The target is Ribonuclease H.

Target sequence: MKLILHTDGAARGNPGPAGIGIVIQDEAGTTLAELGEYIGETTNNVAEYRALLRALQEARRLGADSVGIRADSELLVRQVNGQYRVRHPNLVPLHAAVMAELKDFTSFSIAHVPRKENARADALANWALDQTKLAPGKLS

Starting binder sequence: NMKSYDDIMDLVEKVFYKKLPKHQLSVAFDEAYDYALEVVRTGNFPTEKEAREEIEKIIKKVRALQ

Structure prediction before any mutation:
Amino acid sequence: MKLILHTDGAARGNPGPAGIGIVIQDEAGTTLAELGEYIGETTNNVAEYRALLRALQEARRLGADSVGIRADSELLVRQVNGQYRVRHPNLVPLHAAVMAELKDFTSFSIAHVPRKENARADALANWALDQTKLAPGKLS
Amino acid sequence: NMKSYDDIMDLVEKVFYKKLPKHQLSVAFDEAYDYALEVVRTGNFPTEKEAREEIEKIIKKVRALQ
């Protein structure tokens, strides 16, 4: 079974309060899962990676053997594709965890999508942030 | 002129590890990623001198936050 994963990480400040949003669909476009989750204070790039890692774990729980990943982060997409090296000390372990999860799938693809094509994942991430009642990214 | 994203980030990494303590690297690399991605998007690749000047601006900004 192949699943399509739409992921988004959002931080209100960099660093700041952060959330992740995940939409998992089958190839027919049927939504199988949606998740919004507050992940604490972190950076935008960390949040993007954590959204992808969580989505891969959920796709495995749903029994996917192949995944198509859609993300709004150009940096994440190019780093996962091996086009850009990962140098940030906080991203190195997250990238390694993502690559380890991907090794257990029969196949994967990853593509950058425009923000408007990732709107539901973005909405879930922001919904999770709104549920915390925390002031957006104003602690620095 | 610098020739690629990885050329810029090689220089960034060399300068950051020389001049910044470990706890400042996270914020510094986020700023450097934004800079390198903008260079790639515009195609306006800098000279090494210009890149070093931008890297020093990032270092000053990060040091001012800590």

Every structure and outcome here came from computer modelling, and none has been checked by experiment.

## Trial 1: Positions 10 and 30

We began with two swaps in the binder, D to Y at position 10 in the first helix and D to E at position 30 in the second. Predicted binding was about the same. Neither this variant nor the starting design could be placed reliably on the target, so there were no contacts to compare, and the starting design stayed.

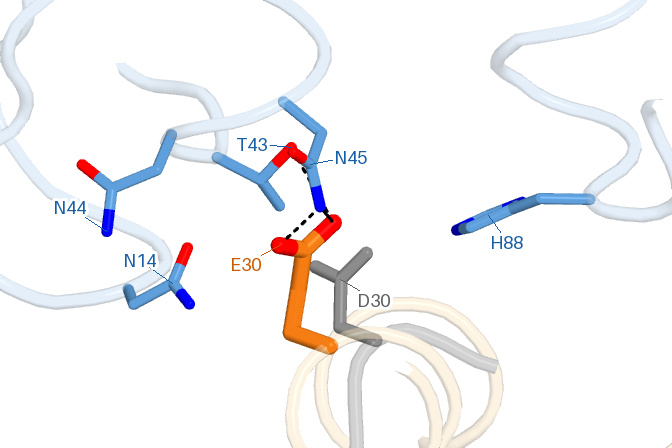
D to E at binder position 30 near target N14, T43, N45 and H88, with the old side chain gray, the new one orange and target residues blue. The close-ups each come from a single predicted structure, whose polar contacts are dashed; the description keeps to bonds found in a majority of the models.

## Trial 2: Positions 6 and 25

Next came D to E at position 6 in the first helix and L to W at position 25 in the second. This design was predicted to bind more tightly, and both swaps were kept.

Now we had a credible pose. The binder's E6 lay against target R85, hydrogen-bonded to its backbone, and made a salt bridge and a backbone hydrogen bond with target R87. The binder's W25 rested on target P89. Glutamate reaches farther than aspartate, which may have suited this arginine-rich loop, but the two swaps shared the credit.

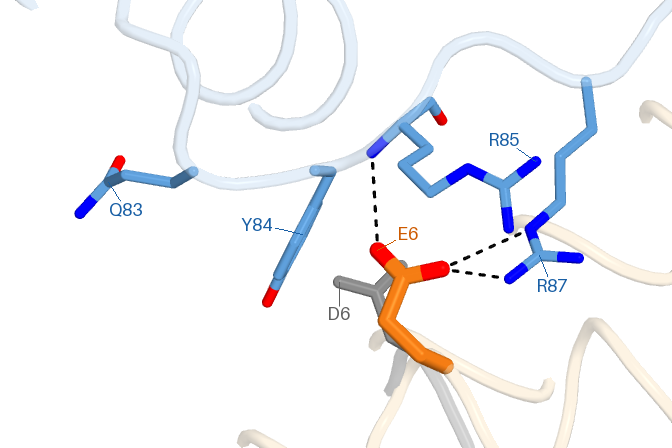
D to E at binder position 6, beside target Y84, R85 and R87.

## Trial 3: Position 26

Swapping S to G at position 26, in the second helix, left predicted binding essentially unchanged. The serine had hydrogen-bonded to target T43 and H88, while glycine bonded to H88 through its backbone. The hydroxyl seemed dispensable, but the swap was not kept.

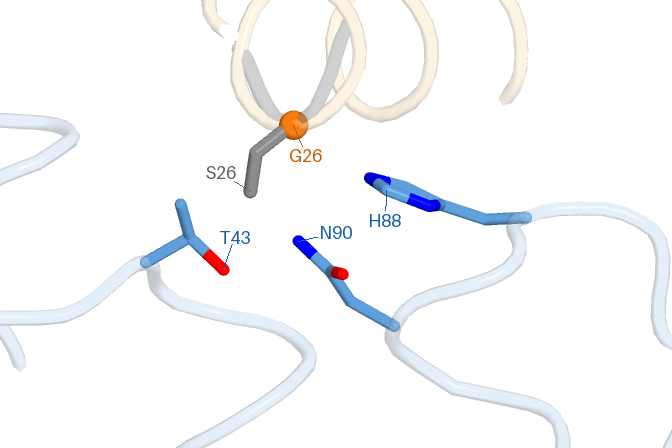
S to G at binder position 26, with target T43, H88 and N90.

## Trial 4: Position 30

With D to T at position 30, the binder was predicted to hold about as well as before. Aspartate had hydrogen-bonded to target N14 and N45, whereas threonine only leaned on N14. New backbone hydrogen bonds, from binder W25 to target H88 and binder V27 to target N14, may have compensated. D30 stayed.

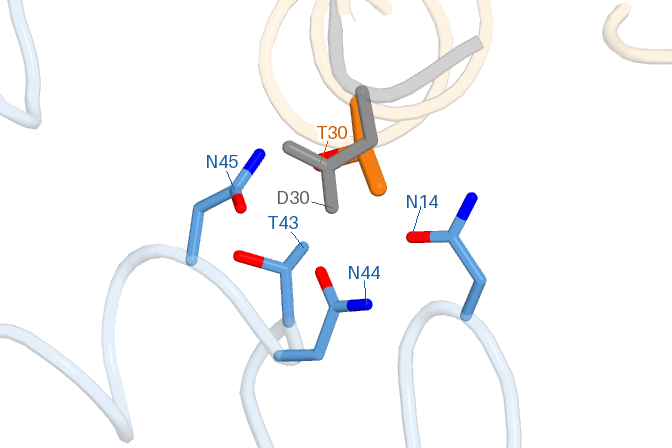
D to T at binder position 30, among target N14, T43, N44 and N45.

## Trial 5: Positions 10 and 26

Here we had D to M at position 10 and S to I at position 26. The pair was predicted to bind more weakly and was dropped.

The binder's D10 had formed a salt bridge with target R87, and its S26 had hydrogen-bonded to target T43 and H88. The variant had no dependable pose. Losing the charge could have been responsible, as could crowding from the branched isoleucine.

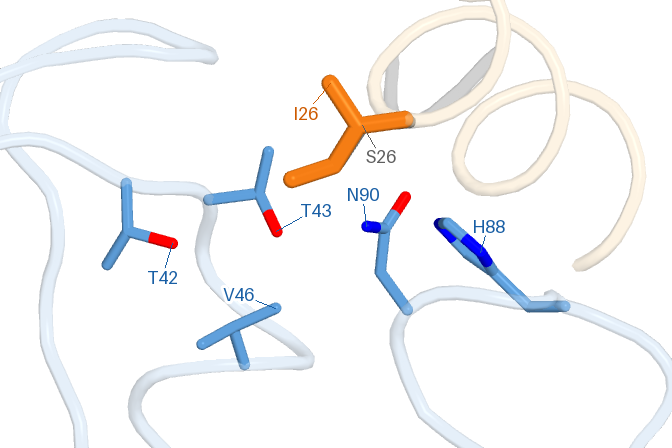
S to I at binder position 26, near target T43, V46, H88 and N90.

## Trial 6: Position 27

V to I at position 27, in the second helix, made no real difference to predicted binding. Valine had touched target N14, and the slightly larger isoleucine touched neighboring P15 instead. One small contact apparently replaced another, and valine remained.

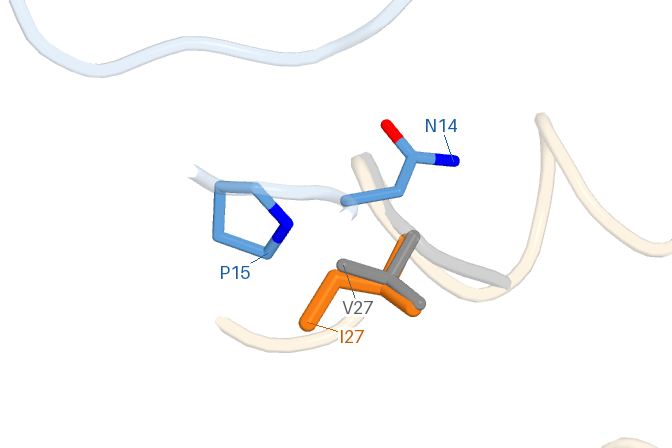
V to I at binder position 27, next to target N14 and P15.

## Trial 7: Position 6

The swap of E to R at position 6 was predicted to bind far more weakly than the best design so far. Recall that this glutamate had bonded to the backbone of target R85 and paired with target R87. Arginine brought a positive charge to an already positive loop, and the model could no longer settle on a pose. Repulsion was a likely cause, and E6 stayed.

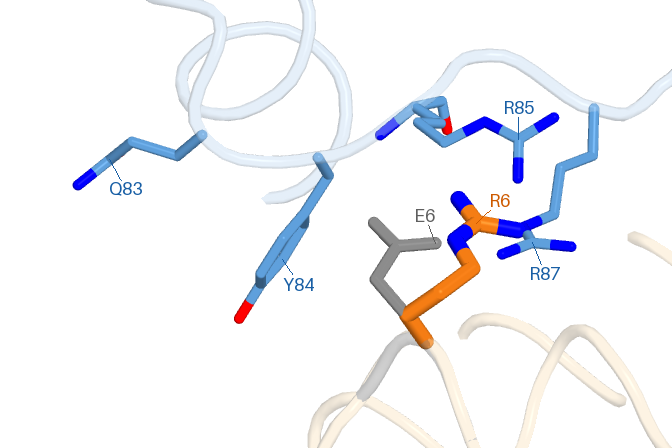
E to R at binder position 6, laid onto the earlier design's pose beside target R85 and R87.

## Trial 8: Positions 33 and 37

Two swaps in the second helix came together, Y to D at position 33 and L to M at position 37. The result was predicted to bind far more tightly, and it became the best design so far.

The binder's Y33 had lain against target L75 and H88 and hydrogen-bonded to the H88 backbone. The smaller aspartate touched only L75. Methionine at 37 kept leucine's contacts with target L75 and Y84 and also reached E74. Elsewhere, binder Y5 met target L75, and binder F29 met target R87 and P89. Binder E6 lost its backbone bond to R87, and binder R41 its salt bridge with E74.

Perhaps removing a bulky ring and adding a flexible chain let the helices seat better, though neither swap was tried alone.

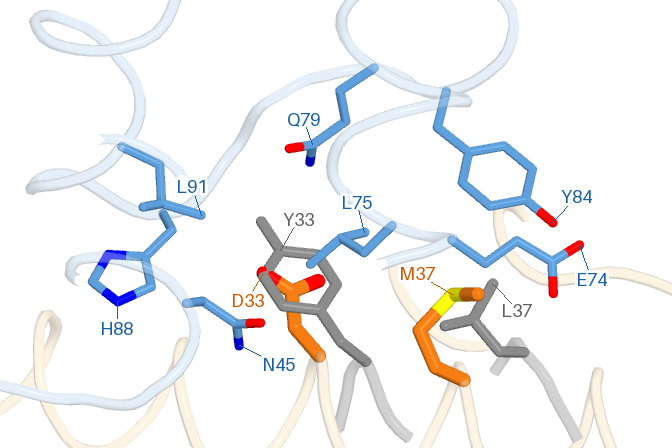
Y to D at binder position 33 and L to M at 37, around target E74, L75, Y84 and H88.

## Trial 9: Positions 6 and 25

For E to Q at position 6 with W to M at position 25, the prediction was much weaker binding, and neither was kept.

Glutamine resembles glutamate in size but has no charge. It only grazed the target loop, losing the salt bridge with R87 and the bond to the R85 backbone. Binder D30 also lost its close fit against target H88, although binder M9 gained a backbone bond to R87. At position 25, both old and new residues hardly reached target P89, so position 6 was the likelier cause.

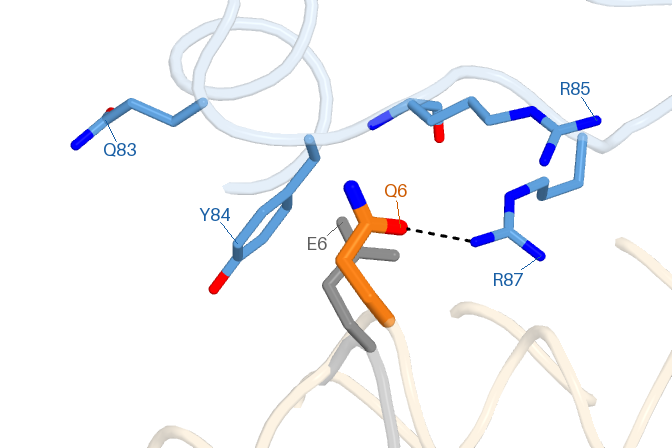
E to Q at binder position 6, with target Q83, Y84, R85 and R87.

## Trial 10: Positions 6 and 30

Then came E to K at position 6 and D to E at position 30. Predicted binding fell sharply, and both were discarded.

By now the binder's D30 was nestled among target T43, N45 and H88, hydrogen-bonding to each, while E6 still held R85 and R87. The variant could not be placed with confidence. Lysine's positive charge might have been enough to explain this, so we learned little about the longer acid at 30.

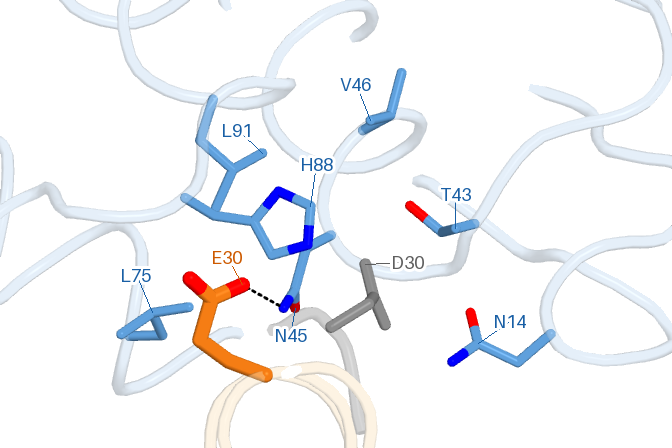
D to E at binder position 30, surrounded by target N14, T43, N45 and H88.

## Trial 11: Position 9

With M to E at position 9, in the first helix, the binder was predicted to bind more weakly. You might expect an acid to suit target R87, but the glutamate merely lay against it, as methionine had, with no salt bridge. Binder E13 and F29 lost their close contact with R87, while binder D30 gained a bond to the backbone of target N45. Methionine may have cradled the arginine's long stem better, and it stayed.

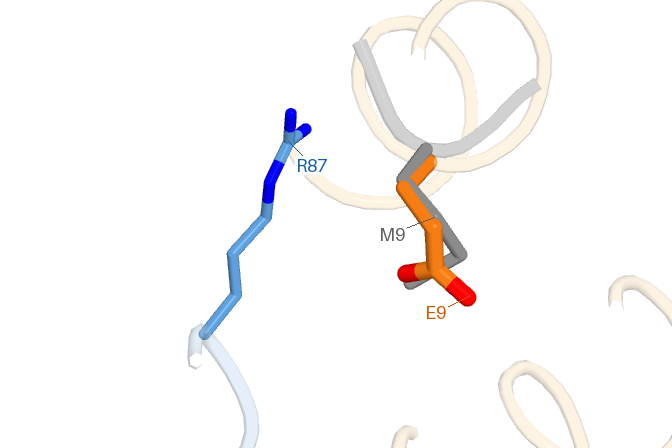
M to E at binder position 9, against target R87.

## Trial 12: Position 31

E to Y at position 31, in the second helix, gave tighter predicted binding and was carried forward. Glutamate had hydrogen-bonded to target N14. Tyrosine bonded to that residue's backbone and also lay against it, so the added surface plausibly helped. Meanwhile, the salt bridge to target R85 passed from binder D10 to binder E13.

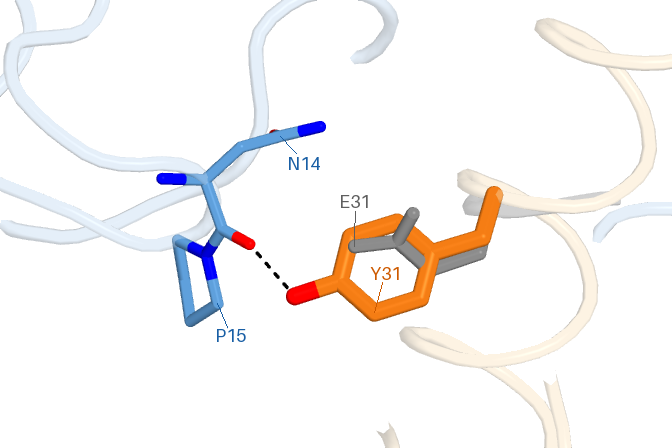
E to Y at binder position 31, beside target N14 and P15.

## Trial 13: Positions 9 and 29

This trial combined M to R at position 9 with F to V at position 29, in the second helix. It was predicted to bind far more weakly and was set aside.

The binder's M9 had rested on target R87, and its F29 had spanned target R87, H88 and P89. No reliable pose remained. Placing a positive charge beside R87 and removing the aromatic ring could each have contributed.

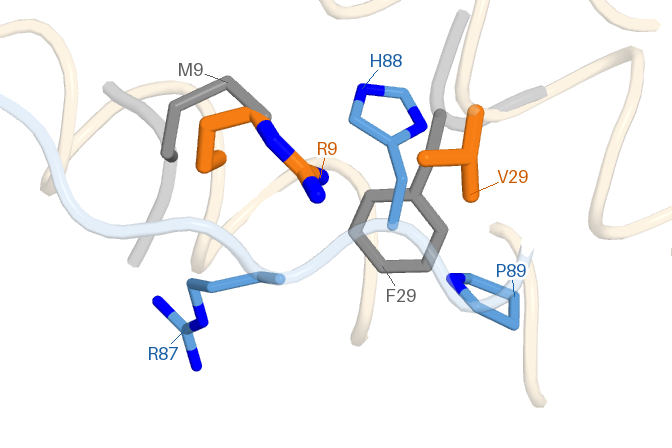
M to R at binder position 9 and F to V at 29, facing target R87, H88 and P89.

## Trial 14: Position 26

We saw S to G at position 26 again, now in a changed binder. This time it was predicted to bind more tightly and was kept.

Glycine retained serine's backbone hydrogen bond to target H88 and gave up its bond to N90. Binder M9 gained a backbone bond to target R87, while binder E13 lost its salt bridge with R85. These contacts did not clearly explain the gain. Notice, though, that the same swap had been neutral in trial 3, so its value depended on the rest of the design.

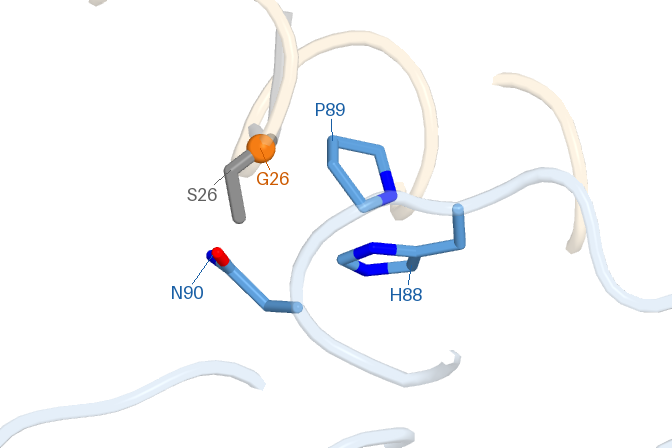
S to G at binder position 26, near target H88, P89 and N90.

## Trial 15: Positions 29 and 33

Pairing F to V at position 29 with D to E at position 33 weakened predicted binding greatly, and both were dropped. Valine still touched target H88 and P89 but no longer reached R87. Glutamate kept aspartate's contact with target L75 and extended to H88. The missing ring was a reasonable suspect, as in trial 13, but the longer acid may also have disturbed the fit.

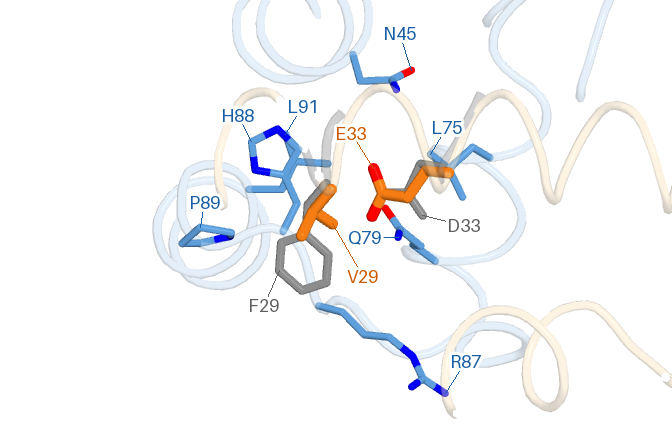
F to V at binder position 29 and D to E at 33, with target L75, R87, H88 and P89.

## Trial 16: Position 34

After D to Q at position 34, in the second helix, weaker binding was predicted. Aspartate had hydrogen-bonded to target N14 and N45, while the longer, neutral glutamine only brushed them. Binder D30 picked up bonds to N14 and the N45 backbone, apparently without making up the loss. D34 stayed.

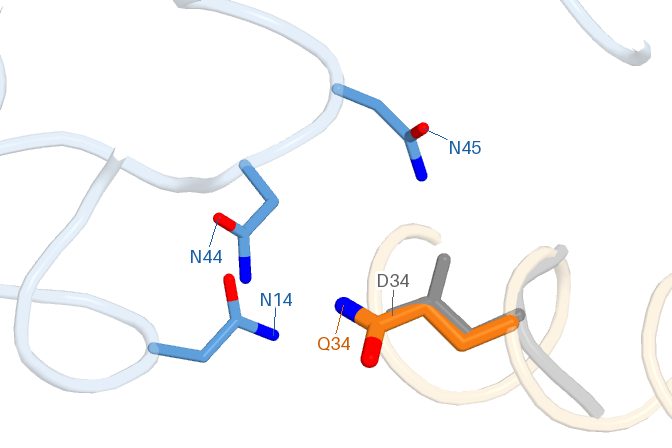
D to Q at binder position 34, near target N14, N44 and N45.

## Trial 17: Position 6

The binder with E to L at position 6 was predicted to bind much more weakly, and the swap was rejected. Leucine could supply neither the hydrogen bond to the target's R85 backbone nor the salt bridge with R87, and it scarcely touched R85. Even without a repelling charge, losing this acid appeared costly.

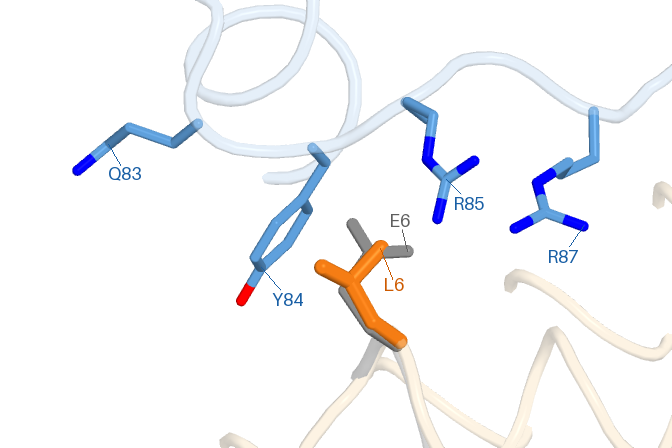
E to L at binder position 6, beside target Y84, R85 and R87.

## What this target wants

The best design overall came from trial 14, with a confidently modelled interface and far tighter predicted binding than the start. It carried D to E at position 6, L to W at 25, S to G at 26, E to Y at 31, Y to D at 33 and L to M at 37.

Final binder sequence: NMKSYEDIMDLVEKVFYKKLPKHQWGVAFDYADDYAMEVVRTGNFPTEKEAREEIEKIIKKVRALQ

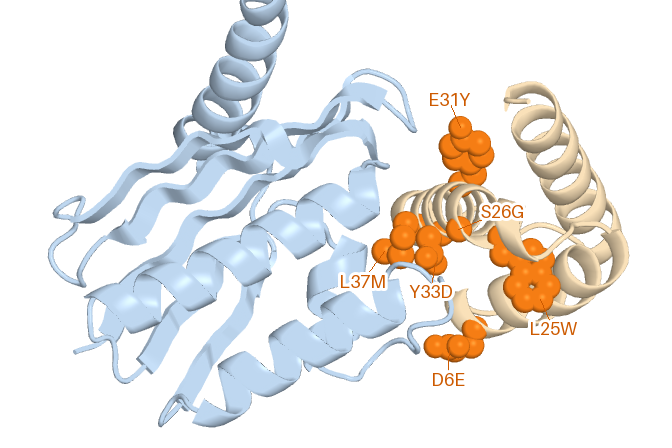
The final complex, with the target pale blue, the binder pale orange and side chains that differ from the start as orange spheres.

So what did the predictions favor? At the target's R85 and R87 loop, they favored acids, above all binder E6, with D10 and E13 also pairing with R87. They also favored nonpolar surface there, with binder M9 against R87 and F29 across R87, H88 and P89, although position 29 was never changed alone.

Around target N14, T43, N45 and H88, the modelled interface relied on hydrogen bonds from the binder's short acids D30 and D34, the aromatic Y31 and the backbone of G26. At target L75 and Y84, it used nonpolar contact from binder Y5 and M37, with the small D33 beside L75.

The predictions argued against positive or neutral replacements for binder E6, a charge at position 9 and glutamine at 34. More tentatively, since these swaps came in pairs, they discouraged a bulky residue at 26 and a small one at 29.